# Designing an antibody Fv against a helix-hairpin-helix protein

The target is a helix-hairpin-helix DNA-binding motif class 1 domain-containing protein from Lampropedia, or possibly one domain of it.

Target sequence: MLKKLSALLLLWASMTAALAVDANQASAQELTQIKGIGEATAERIIEEREKAAFADWEDFIERVKGVGEKKAKSLSDAGLTVGGQSLEGPATGN

Starting Fv, numbered sequentially along each chain: VH: EVQLQQSGPELVKPGASVKISCKASGYDDDDPSDNWVKQSPEKSLEWIGEMGLYFGRTTYNQNFKAKATLTVDQSSSTAYMQLKSLTSEDSAVYYCARLYIGNDEEQPYEIVVWGTGTTVTVSS VL: DIQMTQSPASLSASVGATVTITCRTSENIKNDLAWYQQRQGKSPQLLVYAASLLEDGVPSRFSGSGSGTQYSLKINSLQSEDVARYYCQHLYKKPRTFGGGTQLEIK

Here is the predicted structure of the unmutated complex.
Amino acid sequence: MLKKLSALLLLWASMTAALAVDANQASAQELTQIKGIGEATAERIIEEREKAAFADWEDFIERVKGVGEKKAKSLSDAGLTVGGQSLEGPATGN
Amino acid sequence: EVQLQQSGPELVKPGASVKISCKASGYDDDDPSDNWVKQSPEKSLEWIGEMGLYFGRTTYNQNFKAKATLTVDQSSSTAYMQLKSLTSEDSAVYYCARLYIGNDEEQPYEIVVWGTGTTVTVSS
Amino acid sequence: DIQMTQSPASLSASVGATVTITCRTSENIKNDLAWYQQRQGKSPQLLVYAASLLEDGVPSRFSGSGSGTQYSLKINSLQSEDVARYYCQHLYKKPRTFGGGTQLEIK
Repeated sequence: MLKKLSALLLLWASMTAALAVDANQASAQELTQIKGIGEATAERIIEEREKAAFADWEDFIERVKGVGEKKAKSLSDAGLTVGGQSLEGPATGN
Repeated sequence: EVQLQQSGPELVKPGASVKISCKASGYDDDDPSDNWVKQSPEKSLEWIGEMGLYFGRTTYNQNFKAKATLTVDQSSSTAYMQLKSLTSEDSAVYYCARLYIGNDEEQPYEIVVWGTGTTVTVSS
Repeated sequence: DIQMTQSPASLSASVGATVTITCRTSENIKNDLAWYQQRQGKSPQLLVYAASLLEDGVPSRFSGSGSGTQYSLKINSLQSEDVARYYCQHLYKKPRTFGGGTQLEIK
């Protein structure tokens, strides 16, 4: 009884945490729930992470075709994370 | 449309450095990156590297990592490429090229706009 | 690095002819290919992007085709103003390599 309740609580916590969908871990279905990611973009994300995990947002932008810096900001605002991190504004130093 | 104006020709001695500028004009609403290309006297084209304008992240062709340094001044919309330790093999026309990402989910595409070119001549 | 094999290296044809330039890639680049025209003393100019899409202002006698590892630029009704050097480039991954170029002349 108590173990089943704990499993349900973990499932609920996982479901609430799924508001933050991570590019290194999310399924194709979870990725497509992010506004701006269709099936083709999700497939490209998965294909690239199979080669190597995304190290950060700059790596994600570099390797995922069709995602520039402006679109990356939009995806982050919609709940996408890379390595658990949201995209912060413009990088300092340049 | 965006226009990319490059700095004028350079005549330099071996061992020197040059810094080539590339200034964008016009409005730019897309996600651009600046690319640099070398055109040899034999007319071959080589991709040197790319700089993202938002993060300043650079990616270099391995063959140019020791030769080229890319920078950007966002306040003036001016990209720079510095070439160091120049030899006669570096005599070429150098282009900046701005790459824009088109909005197509199924087949992302890139549109490229070329700068005016900068001739570098290295002579003794 | 993706090798880009462009052919022919040079081409001579009469005004009004149809010519084809080819670009062969060492791996599938998923139509992420551009064609450029460079007239003598000028910068390259985009003709075709995404393998087959014509840039605004480019005459309709130019067309791009192909997929996978084989791509072509076709020029119908060749004009004297088409004398130029032509290049393909892939944009699929980095380095973004170019074909060796094709010099087009009018005979």

All structures and binding effects here, however believable, are computed rather than measured.

## 1. What happens with arginine in place of VH Tyr54 and leucine in place of VL Asp32?

Prediction: Affinity is about the same, so the starting design remains the baseline. In CDR-H2, Arg54 keeps tyrosine's contacts with target Glu69 and also reaches Pro90. In CDR-L1, Leu32 rests against target Lys65 but cannot form aspartate's salt bridge, and VH Glu110 loses its bridge to that lysine too. Gains and losses may cancel.

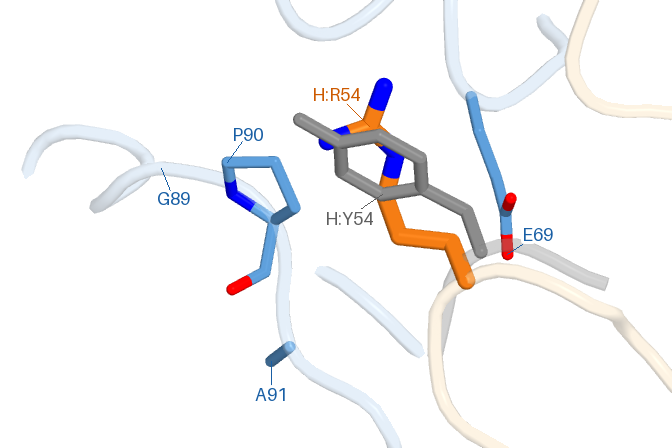
Arginine in place of VH Tyr54 near target Glu69 and Pro90, with the old side chain gray, the new one orange and target residues blue. Throughout, dashed lines are the polar contacts of just the one model drawn; the text follows the consensus of the predictions, so the two can differ.

## 2. What about serine in place of VH Asp29, alanine in place of VH Leu53 and isoleucine in place of VH Pro108?

Prediction: This mutant is expected to be a weaker binder. Asp29 and Leu53 only graze the target, whereas Pro108 in CDR-H3 lies against its Arg44, Lys65 and Gly66. The mutant cannot be placed reliably, so the cause is unresolved.

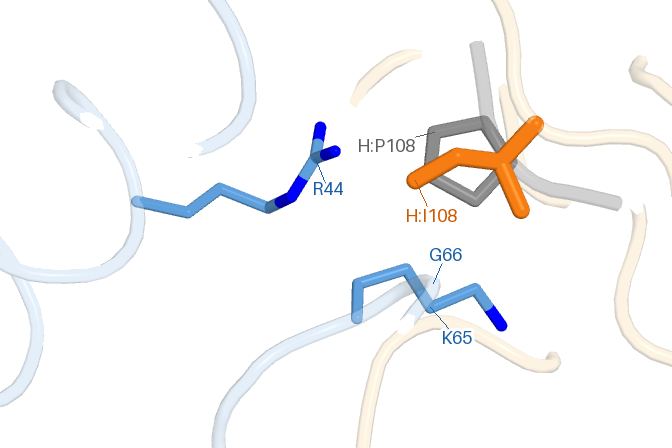
Isoleucine in place of VH Pro108, with target Arg44, Lys65 and Gly66.

## 3. How does the Fv fare with tyrosine in place of VH Arg57 and phenylalanine in place of VH Glu105?

Prediction: Affinity changes little, and the baseline stays. Tyr57 trades a salt bridge with target Glu58 for wider contact that includes Ile61 and Glu69. In CDR-H3, Phe105 gives up glutamate's hydrogen bonds to target Gly38, Ala40 and Thr41, lying instead against Gly36, Thr41, Gly66, Val67 and Lys71. Aromatic packing may offset the polar losses.

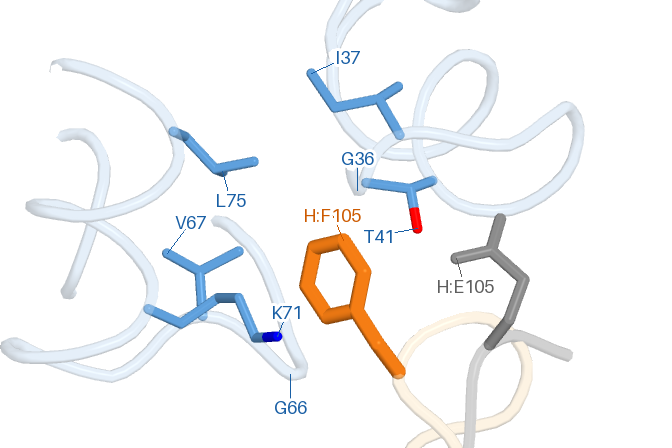
Phenylalanine in place of VH Glu105, with target Gly36, Thr41, Val67 and Lys71.

## 4. What follows from leucine in place of both VH Gly52 and VH Ile101, with aspartate in place of VH Glu105?

Prediction: The effect is negative. In the baseline, Gly52 brushes target Glu69, Ile101 meets Gly66, and Glu105 bonds to the start of a target helix. No dependable model of the mutant complex emerges, and no single mutation can be blamed.

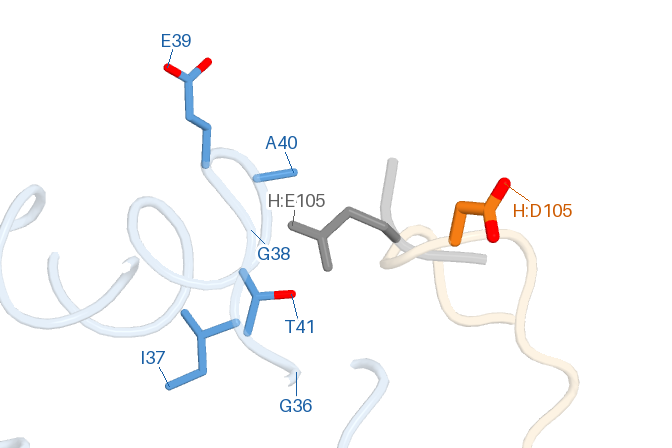
Aspartate in place of VH Glu105, overlaid on the baseline pose beside target Gly38 to Thr41.

## 5. What does threonine in place of VH Pro108 do?

Prediction: Affinity is lower. Proline fits against target Arg44, Lys65 and Gly66, while the threonine mutant has no clear binding position. Proline's ring restricts the backbone, so it may hold CDR-H3 in a suitable shape.

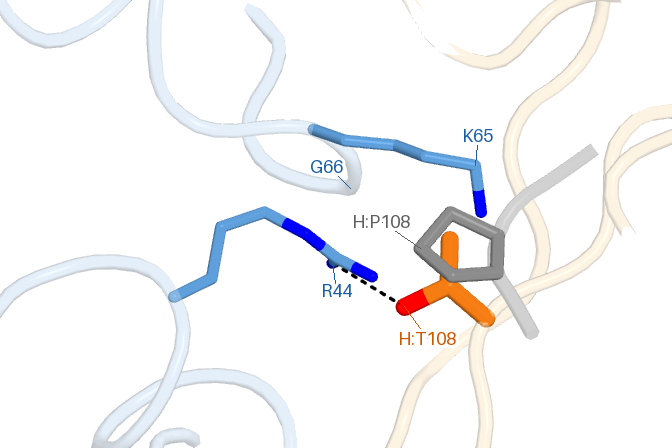
Threonine in place of VH Pro108, with target Arg44, Lys65 and Gly66.

## 6. What about tyrosine in place of VH Phe55, leucine in place of VH Arg57 and glutamine in place of VH Thr59?

Prediction: The effect is roughly neutral, and these CDR-H2 mutations are dropped. Tyr55 leaves target Ile61 but reaches Lys73, Gly89 and Pro90. Leu57 loses the salt bridge to target Glu58, while the longer Gln59 hydrogen-bonds to both Glu58 and Glu62, perhaps compensating.

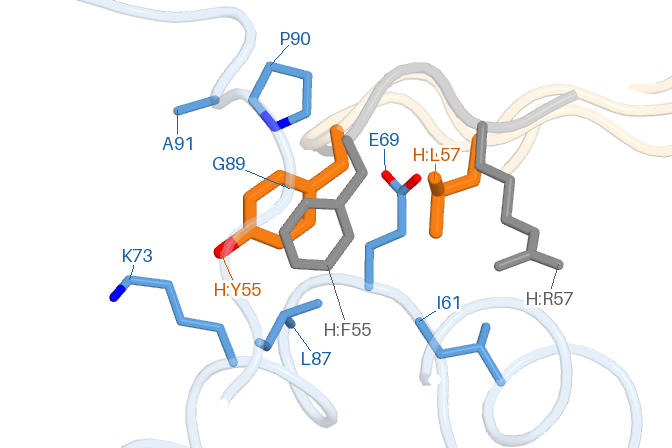
Tyrosine in place of VH Phe55 and leucine in place of VH Arg57, with the old binder overlaid on the new pose near target Ile61, Glu69 and Pro90.

## 7. What happens with arginine in place of VL Lys93?

Prediction: The mutation is expected to enhance affinity, and this mutant becomes the baseline. Neither side chain makes a lasting target contact from this CDR-L3 position, so the contacts leave the gain unexplained.

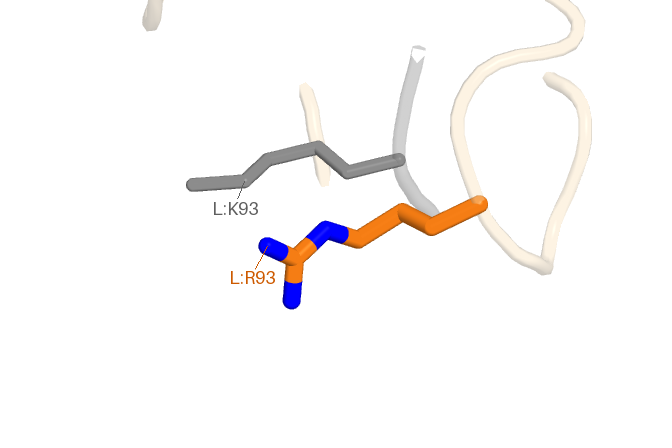
Arginine in place of VL Lys93, with no target residue near enough to draw.

## 8. What comes of asparagine in place of VH Asp31, valine in place of VH Tyr54 and threonine in place of VL Lys30?

Prediction: Affinity is far lower. In the baseline, Asp31 in CDR-H1 hydrogen-bonds to the backbone of target Glu69, Lys70 and Lys71, Tyr54 covers Glu69, Lys70 and Lys73, and VL Lys30 pairs with target Glu47. Removing two charges and a ring may cost too much at once, though the mutant's placement is too uncertain to tell.

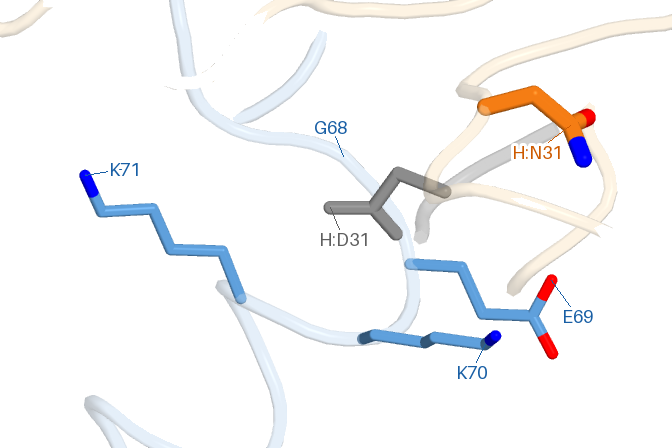
Asparagine in place of VH Asp31, with target Gly68 to Lys71.

## 9. What about threonine in place of VH Asp30?

Prediction: A weaker binder is expected. Both residues only skim target Lys70, but aspartate may offer a longer-range attraction to it. Farther away, VH Glu105 loses its hydrogen bonds to the backbone of target Gly38 and Glu39.

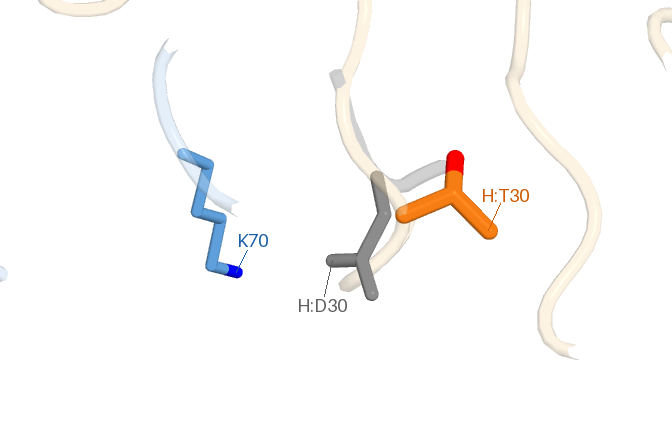
Threonine in place of VH Asp30, with target Lys70.

## 10. What is the effect of histidine in place of both VH Leu53 and VH Phe55, with serine in place of VH Pro108?

Prediction: The effect is strongly negative, and no trustworthy complex is modelled. In the baseline, the backbones of Leu53 and Phe55 bond to target Glu69, and Phe55 also covers Leu87, Gly89 and Pro90. Polar histidine may suit that patch poorly, but losing VH Pro108 could also be responsible.

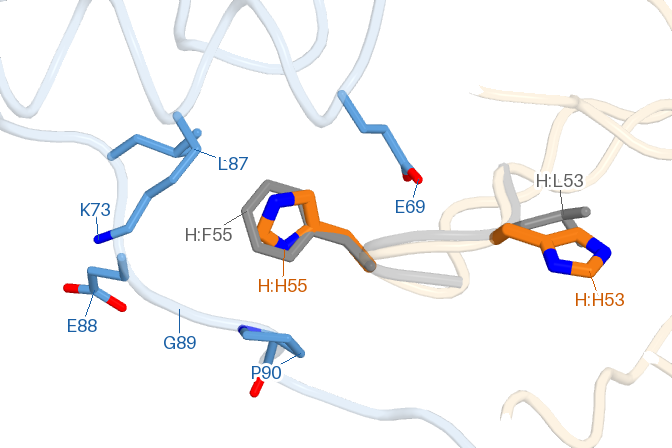
Histidines in place of VH Leu53 and Phe55, overlaid on the baseline pose near target Glu69, Leu87 and Pro90.

## 11. What happens with tyrosine in place of VH Leu53 and leucine in place of VH Pro108?

Prediction: This mutant is expected to be a much weaker binder. Its position is uncertain, so Leu53's bond to target Glu69 and Pro108's contacts have no clear counterparts. Either mutation may contribute, although the result fits a need for proline's rigidity.

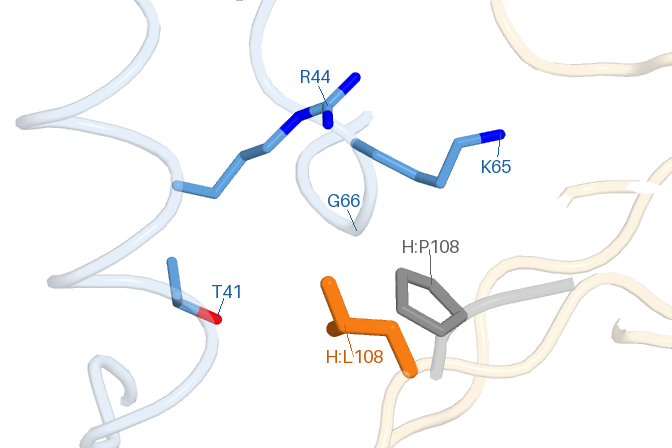
Leucine in place of VH Pro108, with target Thr41, Arg44, Lys65 and Gly66.

## 12. What does arginine in place of VH Leu53 do?

Prediction: It is expected to reduce affinity. Arg53 keeps the backbone hydrogen bond to target Glu69 but forms no salt bridge. VH Asp31, Arg57 and Glu105 each lose a hydrogen bond to the target, suggesting that the loops shift.

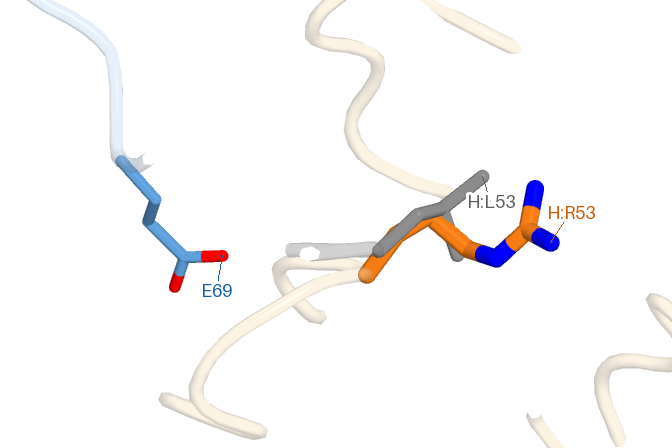
Arginine in place of VH Leu53, with target Glu69.

## 13. What about aspartate in place of VH Glu105 and tyrosine in place of VL Asp32?

Prediction: Affinity is higher, and both mutations enter the baseline. The shorter Asp105 preserves glutamate's hydrogen bonds to target Gly38 through Thr41. Tyr32 gives up the salt bridge to target Lys65 but stays against it, and the backbone of VL Tyr92 gains a hydrogen bond to that lysine. A ring may suit lysine's long carbon chain, though neither mutation is tested alone.

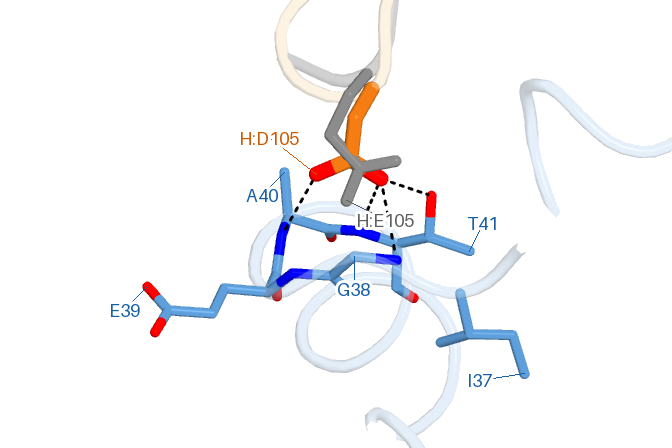
Aspartate in place of VH Glu105, with target Gly38 to Thr41.

## 14. What follows from leucine in place of VH Phe55 and serine in place of VH Gly102?

Prediction: The effect is positive, and both are carried forward. Leu55 loses target Lys73 but retains Glu69, Leu87, Gly89 and Pro90, so a ring seems unnecessary. In CDR-H3, Ser102 lightly touches target Gly66, where glycine had no steady contact. VL Arg93 now forms a salt bridge with target Glu48, which may help.

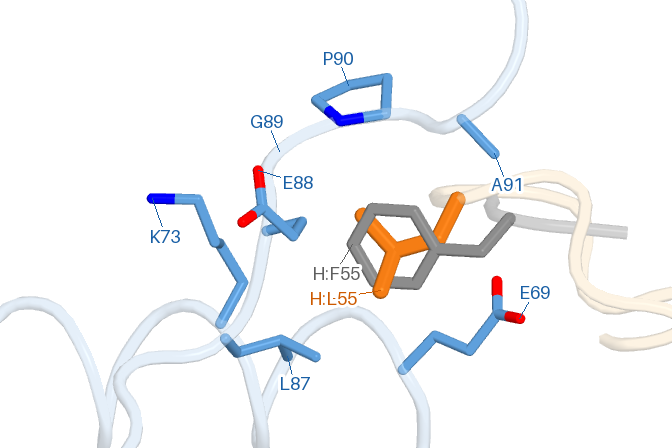
Leucine in place of VH Phe55, with target Glu69, Leu87, Gly89 and Pro90.

## 15. What happens with glutamine in place of VH Asp31 and aspartate in place of VL Arg93?

Prediction: Affinity is much lower. Asp31 bonds to the backbone of target Gly68 through Lys71, whereas the longer, neutral Gln31 holds no stable contact. VL Asp93 loses the bridge to target Glu48 and puts a negative charge near Glu62. Both changes plausibly hurt.

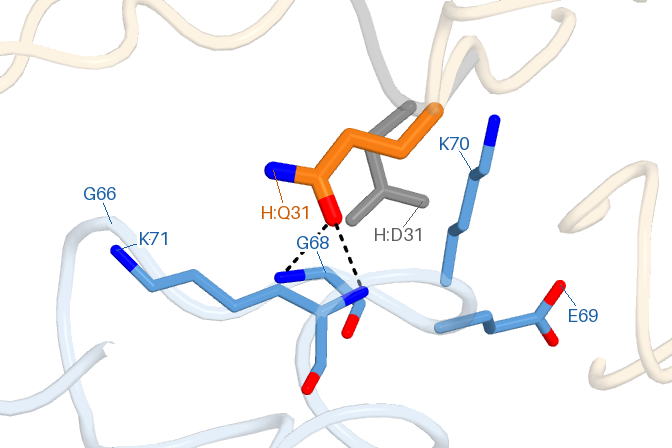
Glutamine in place of VH Asp31, with target Gly68 to Lys71.

## 16. What about threonine in place of VH Gly52, with serine in place of both VH Arg57 and VH Gln107?

Prediction: A stronger binder is expected, and this mutant becomes the baseline. Thr52 nestles against target Glu69 and hydrogen-bonds to it, where glycine hardly reached. Ser57 gives up arginine's bonds to target Glu58 and Glu69, and position 107 has no steady contact before or after. The new threonine bond may outweigh these losses, but its contribution is not isolated.

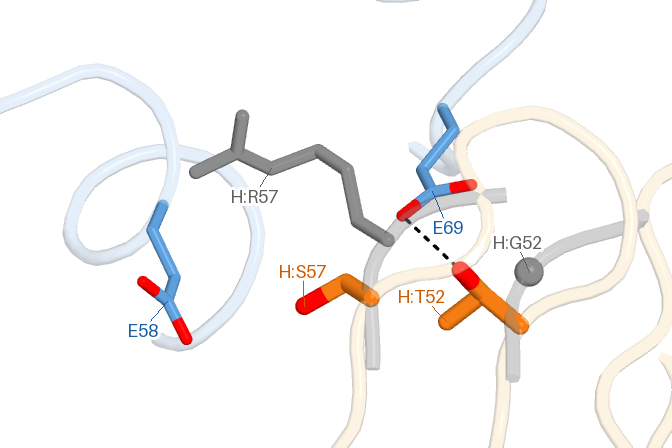
Threonine in place of VH Gly52 and serine in place of VH Arg57, with target Glu58 and Glu69.

## What does this target want from a binder?

Mutant 16 is the best design overall, with a confidently modelled interface and far higher predicted affinity than the start.

Final Fv: VH: EVQLQQSGPELVKPGASVKISCKASGYDDDDPSDNWVKQSPEKSLEWIGEMTLYLGSTTYNQNFKAKATLTVDQSSSTAYMQLKSLTSEDSAVYYCARLYISNDDESPYEIVVWGTGTTVTVSS VL: DIQMTQSPASLSASVGATVTITCRTSENIKNYLAWYQQRQGKSPQLLVYAASLLEDGVPSRFSGSGSGTQYSLKINSLQSEDVARYYCQHLYRKPRTFGGGTQLEIK

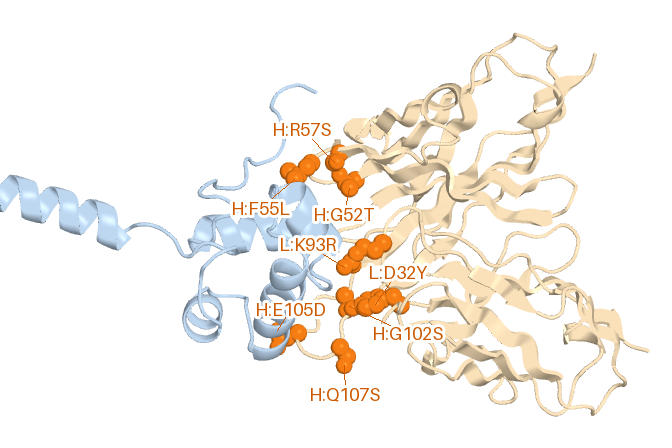
The final complex, with the target pale blue, the Fv pale orange and side chains that differ from the start as orange spheres.

The predictions favor aspartates at VH 31 and 105, facing the target helices that begin at Glu69 and Glu39, where exposed backbone NH groups suit a carboxylate. In CDR-H2, they favor a design with a small hydrogen-bonding threonine at 52 beside target Glu69, tyrosine at 54, and hydrophobic leucine at 55 against target Leu87 and Pro90. The salt bridge from VH 57 appears dispensable.

Target Lys65 is surrounded by VH Pro108, VH Glu110, VL Tyr32 and VL Tyr92, which combine packing with one salt bridge. Positive side chains at VL 30 and 93 complement target Glu47 and Glu48.

The predictions argue against replacing VH Pro108, Leu53 or Asp30. They also disfavor neutralizing VH Asp31 or making VL 93 acidic, though those changes are seen only in combinations.